Interviewer: What chemical problem does this site on bacterial 7,8-dihydroneopterin aldolase pose for an antibody Fv?

Designer: It is a largely helical surface where lysines and glutamates sit among serines and a few nonpolar side chains, so a binder has to accommodate both signs of charge within a small area. Every structure and outcome here is computed, and none reflects a measured affinity.

Interviewer: The target sequence is: MDSFDRIDIEDLHLRCVIGIHDWERKITQDVIVGVTLFADLRAAGASDDIADTVDYKTTTKAIIKMVESSSFQLVEALAEEVATLCLENSRVMRCRIAVQKPGALRFARTVGVTIERSRPA

The starting Fv is: VH: QVQLQQSGAELVKPGASVKLSCKASGYTITDYAMQWVKQRPGQGLEWIGEIYPRHGDTNYNQKFKGKATLTVDTSSSTAYMQLSSLTSEDSAVYYCANLNQLFNYWGQGTTLTVSS VL: DVVMTQTPLSLPVSLGDQASISCRSSQSLLRPSARSSFHWYLQKPGQSPKLLIYKVSKRYSGVPDRFSGSGSGTDFTLKISRVEAEDLGVYFCSQGGGTTDTFGGGTKLEIK

Predicted complex (target, then binder):
């Protein structure tokens, strides 16, 4: 009943200014952004009409532009803004956002946050 | 020193095409998006579009779709804008720029004159 | 598309005056970092535009503290506390809160 279909936008490899340290404020770093959009895809699947689908291409372009021009201190804040962009599309009922900062911790492959956000009722 | 060096003034006839260049120096061109901006004499700024040299993706102002084509040659650190089917409305100064809030540099502008 | 409307189009001042320039967006810029896409530029005569204020209120490197920006939602303001001769030129607001950027129409700051 509450389950939605999903669109997966995996491992967007982007660069931005991110972090709190003075040296981080002066350089771009790799971030990896994963997005899951939860929506009802049945109408698009039945009609084969692009007017019925989630325009994930436009959402992805907006995410890329926002992230690569951003300078957040916290990966949590970056993830929140990505979630906000996803939910601007009214067909997206919920999203899951993962933001990873590879190489930020010695001996770890990556470190990051994963959040889920839903459209307000 | 960061510098965006644009190609020289162009005088072209209506209906022709032109390709403007913007050579980046003092930074690695793949680090930042390159934007193009139009300014007609005595008028404001119009954002034409941008290209991300690292992955080649582009965004265009709807007004310039079909008019402008943005490309980049990363090996020569040079961005290009081709303008097609030129009319007198395309006569303007064209800037390349990095419009990043932490990395903001503008070329000197290229004057394009479209005249019979 | 987001339309950015500036007022006034021309602002005559005497040196030392306070100046105030307004910019209104056709869509609200209230998202958590939507304000991070709103900027001000100055184009001095014969020069390329240069970034002046970013993220509504933050001064770009080398910009004097007599410049200040404020605003939220649809209404944004640039203030100059004491106009100097080097401040003369055309001021543009901009936003980039989607896949495109848009500029305001400009405000010419000039001597009375």

H: and L: mark the binder's heavy and light chains, each numbered sequentially, and target residues have no prefix. Each mutant is built on the best design so far and compared with it. What does H:D57S+H:N59D do?

Designer: It gives a large predicted loss. In the starting design, both CDR-H2 residues hold the helical K61, H:D57 by a salt bridge and H:N59 by a hydrogen bond. The mutant has no reliable docked position, so its contacts are unknown. Moving the acid along the loop apparently fails to preserve that arrangement, though neither substitution can be blamed individually.

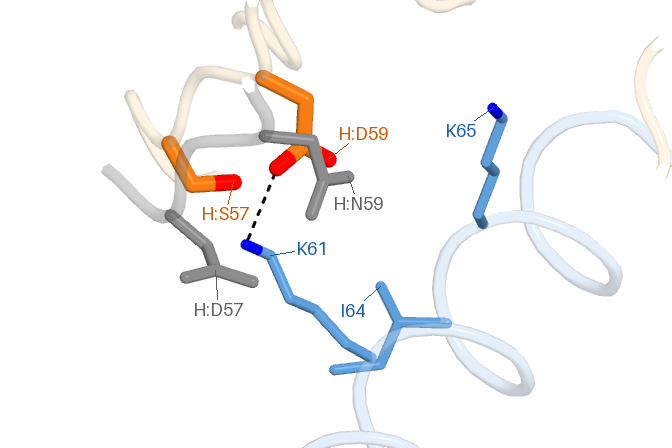
H:D57S and H:N59D near K61, I64 and K65, with old side chains in gray, new ones in orange and target residues in blue. In every panel, a dashed line is a polar contact in that particular model; the text counts only contacts that most of the models share.

Interviewer: What about H:Y32K+H:L102W+L:R31Y?

Designer: The predicted loss is large, and the placement becomes uncertain. H:Y32 in CDR-H1 originally rests against T28, and H:L102 in CDR-H3 against V17 and S71. L:R31 in CDR-L1 forms salt bridges with E81 and E88 and lies along T84. Added charge, added bulk or the missing arginine could each be responsible.

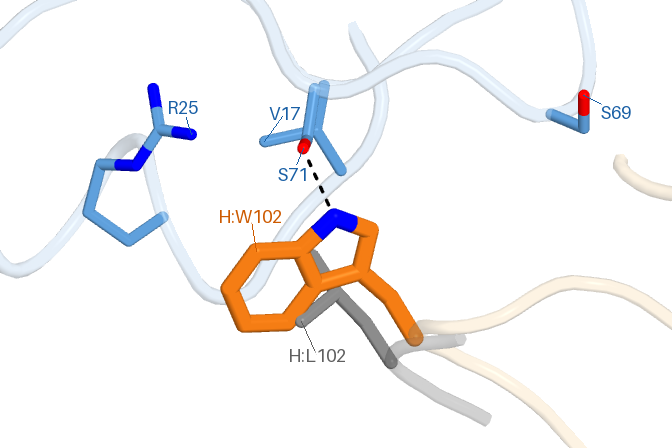
H:L102W with V17, R25, S69 and S71.

Interviewer: And L:D101Y, in CDR-L3?

Designer: That is a predicted loss. The aspartate pairs with K65, as does H:E50. The tyrosine cannot be placed with confidence, but a neutral ring offers no salt bridge, which probably explains the result.

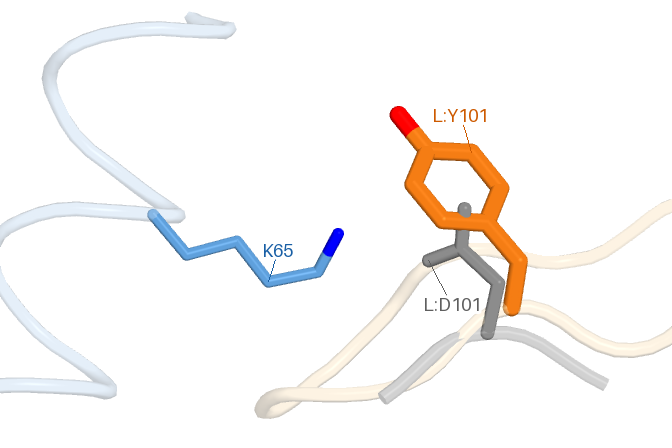
L:D101Y with K65.

Interviewer: How does L:R31I fare?

Designer: It brings a large predicted loss, with no dependable binding geometry. Isoleucine is short, branched and uncharged, so it cannot reproduce arginine's pairing with E81 and E88. Since nothing else changes, I infer that this acidic patch favors a long, positive side chain.

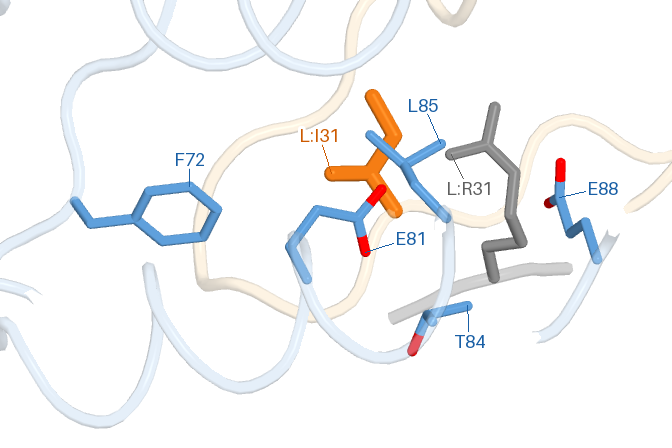
L:R31I, overlaid on the earlier design's pose, with E81, T84 and E88.

Interviewer: What happens with H:L102V+L:S33D?

Designer: A large loss is predicted, and the docking is unresolved. Valine shortens the side chain that reaches V17 and S71. L:S33 in CDR-L1 hydrogen-bonds to E81 through both backbone and side chain, and aspartate would bring a negative charge up to that glutamate. Either could hurt.

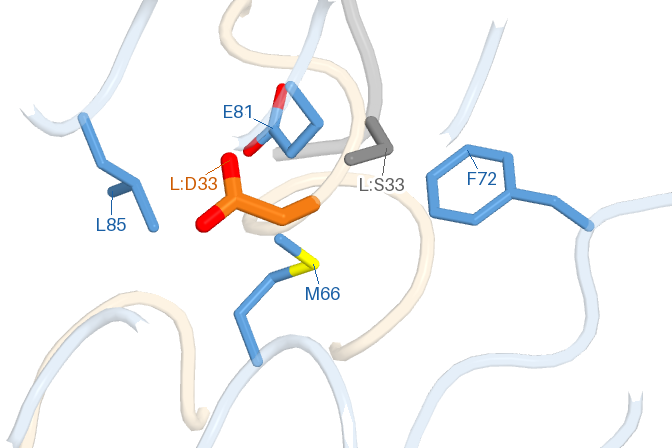
L:S33D, overlaid on the earlier design's pose, with F72, E81 and L85.

Interviewer: Take H:Q101N, in CDR-H3.

Designer: The prediction is essentially unchanged, so the glutamine stays. It only grazes S69, S70 and S71, and the shorter asparagine still grazes S69 and S71. Little seems to depend on the length of this amide at this stage.

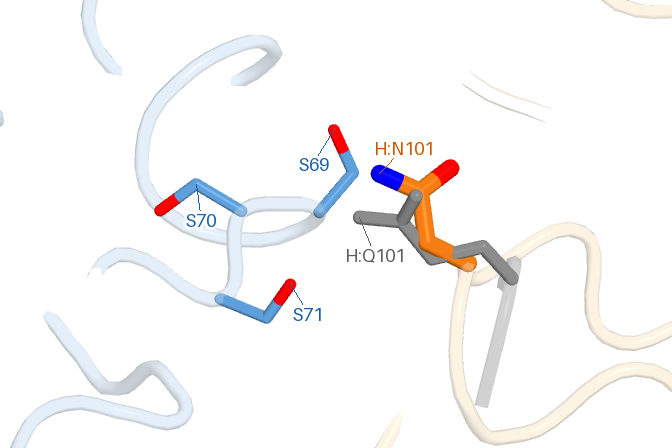
H:Q101N with S69, S70 and S71.

Interviewer: And H:N59D+L:S33E?

Designer: This pair produces a large predicted loss and no trustworthy model of the complex. Aspartate at H:59 might seem to suit K61, but it would add negative charge near H:D57. Glutamate at L:33 would face E81 in place of a hydrogen-bond donor. Repulsion is plausible at either site.

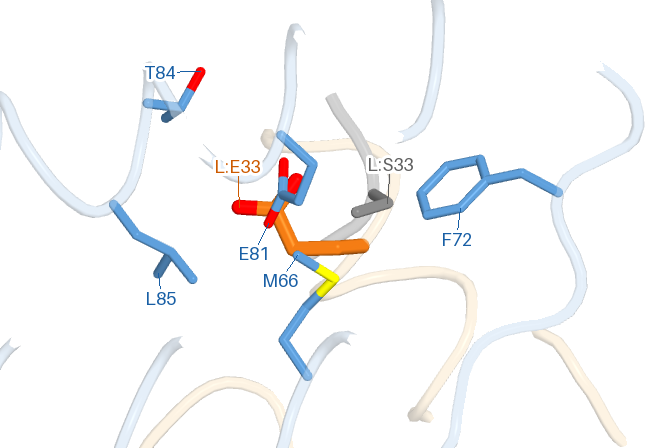
L:S33E, overlaid on the earlier design's pose, with F72, E81 and T84.

Interviewer: What does L:T99S do?

Designer: It registers as a predicted loss. This CDR-L3 threonine sits against K61 and A62, and serine keeps its hydroxyl while dropping its methyl. The new geometry is uncertain, but the methyl probably supplies useful contact with the helix.

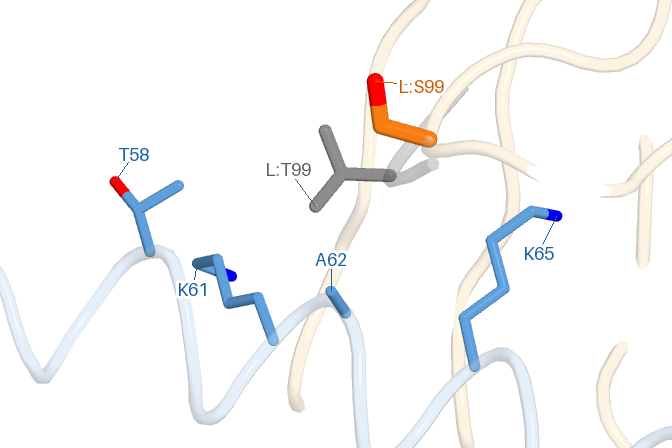
L:T99S with T58, K61, A62 and K65.

Interviewer: How about H:R54F+L:S33M+L:T100L?

Designer: Together they cause a large predicted loss. H:R54 in CDR-H2 hydrogen-bonds to the backbone of H13, lies over the strand residues L14 and R15, and forms a salt bridge with E68. Phenylalanine can make neither polar interaction. Methionine removes the hydroxyl facing E81, while L:T100 only skims K65 to begin with. With no credible pose, I cannot separate the effects.

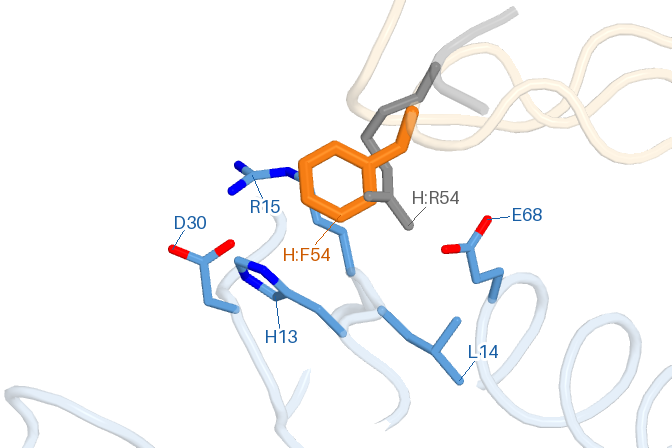
H:R54F with H13, L14, R15 and E68.

Interviewer: And L:L30N, in CDR-L1?

Designer: It comes out about level in the prediction and is not kept. Neither leucine nor asparagine makes steady contact with the target, which likely explains why the change in polarity matters so little.

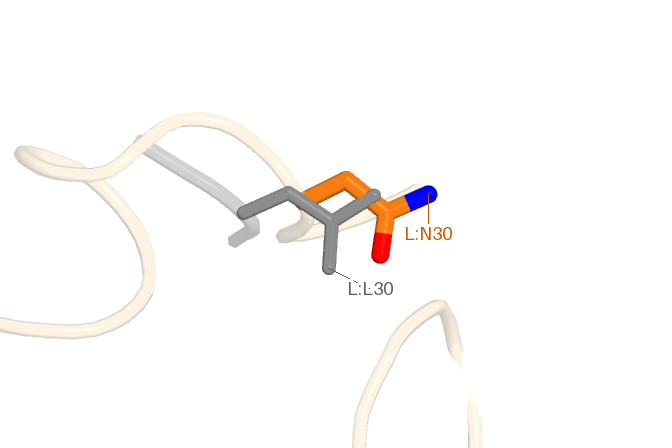
L:L30N, with no target residue close enough to be drawn.

Interviewer: What comes of H:T58I+L:P32L+L:S33L?

Designer: A predicted loss, with the Fv's position left in doubt. H:T58 hydrogen-bonds to K61 through its backbone, which isoleucine could in principle still do. L:P32 lightly brushes E81 and T84, and replacing a proline may loosen CDR-L1, while leucine at L:33 has no hydroxyl for E81. None of these is isolated.

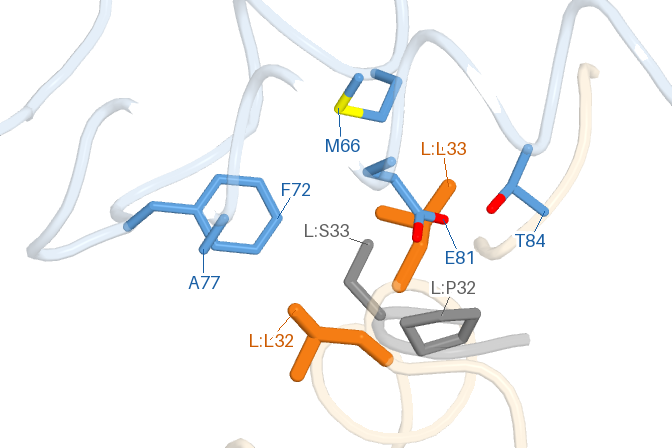
L:P32L and L:S33L with F72, E81 and T84.

Interviewer: Consider H:N100L+L:R31H+L:S33R.

Designer: The result is a large predicted loss, without a settled pose. H:N100 in CDR-H3 makes only marginal contact with E68 and S69. Histidine at L:31 is shorter than arginine and mostly neutral, so it probably cannot sustain the bridges to E81 and E88. Offering an arginine at L:33 does not rescue this combination.

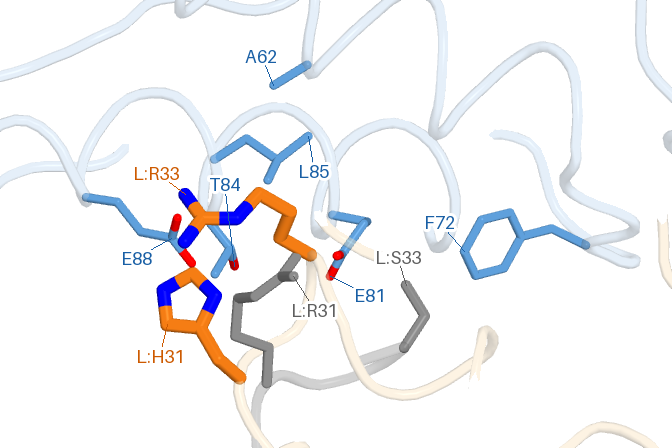
L:R31H and L:S33R, overlaid on the earlier design's pose, with E81, T84 and E88.

Interviewer: What about H:R54W?

Designer: It leads to a large predicted loss, and the complex cannot be modelled reliably. Tryptophan has ample surface to cover L14 and R15, but no charge for E68, and its rigid ring may not reach the H13 backbone. Arginine's polar end and flexibility seem to matter more than bulk.

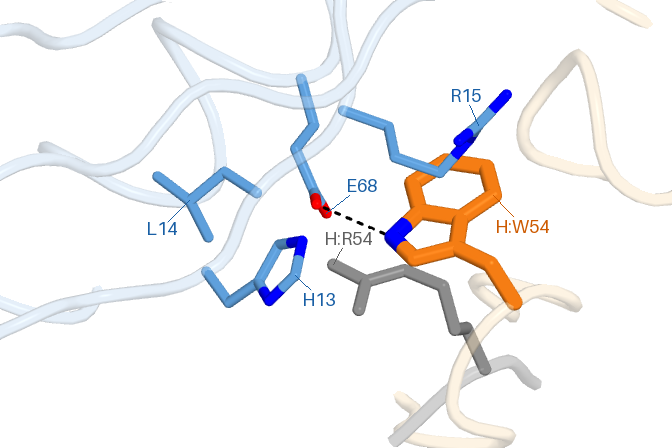
H:R54W with H13, L14, R15 and E68.

Interviewer: And H:Y52F, in CDR-H2?

Designer: That is a predicted gain, and it becomes the best design so far. Tyrosine lies against E68, whereas phenylalanine lies against both E68 and K65. Without the hydroxyl, the ring may settle better on their aliphatic stems. Elsewhere, L:S36 gains a hydrogen bond to E81 while L:S33 loses its side-chain bond there, so the effect may not be purely local.

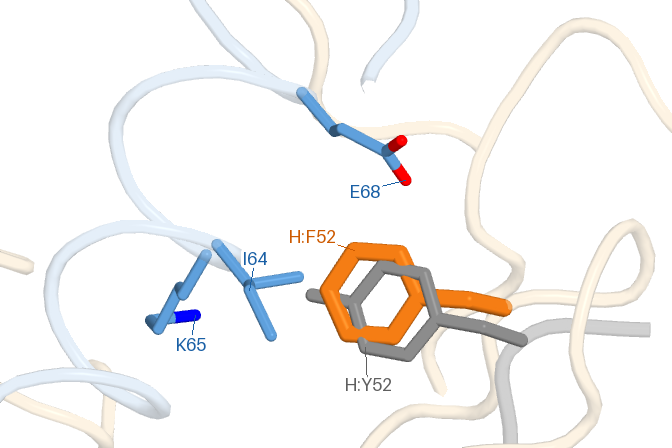
H:Y52F with I64, K65 and E68.

Interviewer: With H:Y52F in place, what does H:N100A+L:G98K do?

Designer: The prediction shows a gain, and both are carried forward. In the H:Y52F design, H:N100 hydrogen-bonds to the S69 backbone, while alanine simply nestles against S69. Its neighbor H:Q101 now hydrogen-bonds to the backbones of S69 and S71 and contacts S70, although H:H55 loses a hydrogen bond to E68. In CDR-L3, L:G98 hardly reaches A62 and K65, whereas lysine lies along A62 and E88, without a salt bridge. Alanine may let CDR-H3 settle closer, and lysine may fill a gap near an acid, but I cannot divide the credit.

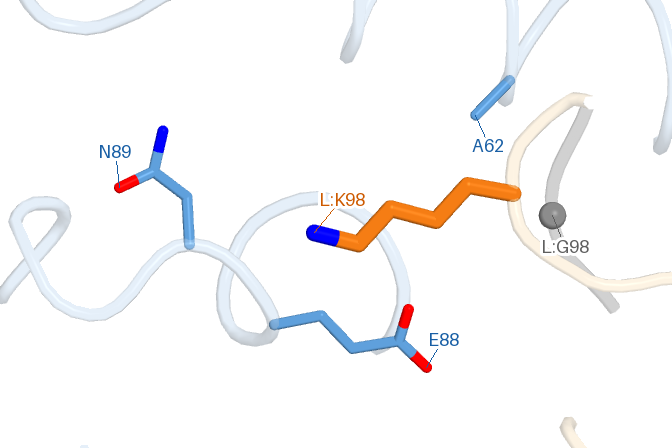
L:G98K with A62, E88 and N89.

Interviewer: What does L:T99S do in this background?

Designer: Here too it is a predicted loss. Threonine touches K61 and A62, while serine gives up both and merely skims K65. That supports the inference that the methyl helps seat CDR-L3 on the helix.

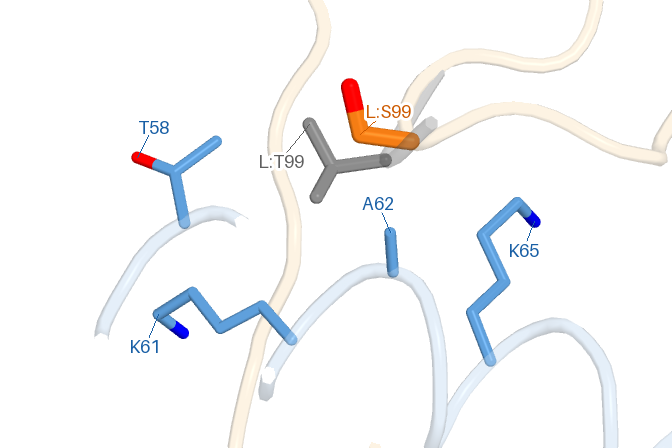
L:T99S with T58, K61, A62 and K65.

Interviewer: And H:L99R+L:S36L+L:T100S?

Designer: These yield a large predicted gain and are all kept. In the best design so far, L:S36 in CDR-L1 only just reaches E81, while leucine fits against both F72 and E81. Covering that aromatic ring with a nonpolar side chain is the most visible explanation, though it is not tested alone. H:99 in CDR-H3 has no steady target contact as leucine or arginine, and L:100 grazes K65 either way, so contacts do not reveal what those substitutions contribute.

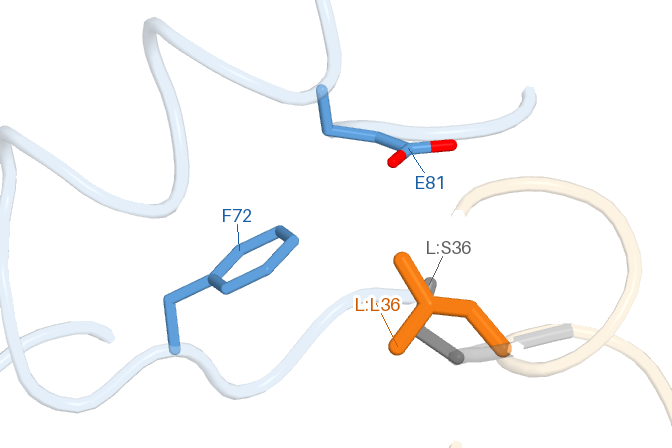
L:S36L with F72 and E81.

Interviewer: Which design is best overall?

Designer: The one carrying H:Y52F+H:L99R+H:N100A+L:S36L+L:G98K+L:T100S, a large predicted gain over the start, with a confidently modelled interface.

Its sequence is: VH: QVQLQQSGAELVKPGASVKLSCKASGYTITDYAMQWVKQRPGQGLEWIGEIFPRHGDTNYNQKFKGKATLTVDTSSSTAYMQLSSLTSEDSAVYYCANRAQLFNYWGQGTTLTVSS VL: DVVMTQTPLSLPVSLGDQASISCRSSQSLLRPSARLSFHWYLQKPGQSPKLLIYKVSKRYSGVPDRFSGSGSGTDFTLKISRVEAEDLGVYFCSQGGKTSDTFGGGTKLEIK

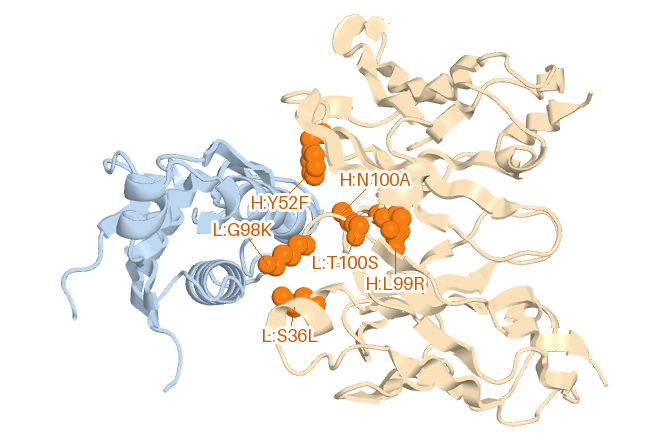
The final complex, with the target in pale blue, the binder in pale orange and side chains that differ from the start as orange spheres.

Interviewer: So what does this target want from a binder?

Designer: The predictions favor matched charges with close nonpolar contact around them. Keep arginine at H:54 for E68 and the H13 backbone, arginine at L:31 for E88, and aspartate at L:101, alongside H:E50, for K65. They also favor phenylalanine at H:52 against I64, K65 and E68, and threonine at L:99 against K61.

Other preferences rest on combined substitutions and are less certain. H:D57 and H:N59 hold K61, and L:S33 hydrogen-bonds to E81 through backbone and side chain in the final model. A small residue at H:100 accompanies H:Q101's bonding to S69 and S71, lysine at L:98 reaches A62 and E88, and leucine at L:36 covers F72.

Avoid trading the salt-bridging residues for aromatic or aliphatic ones, or trimming the methyl from L:T99. Be wary of acids facing E81 too, since every mutant that replaces L:S33 is a predicted loss, though always with other substitutions present.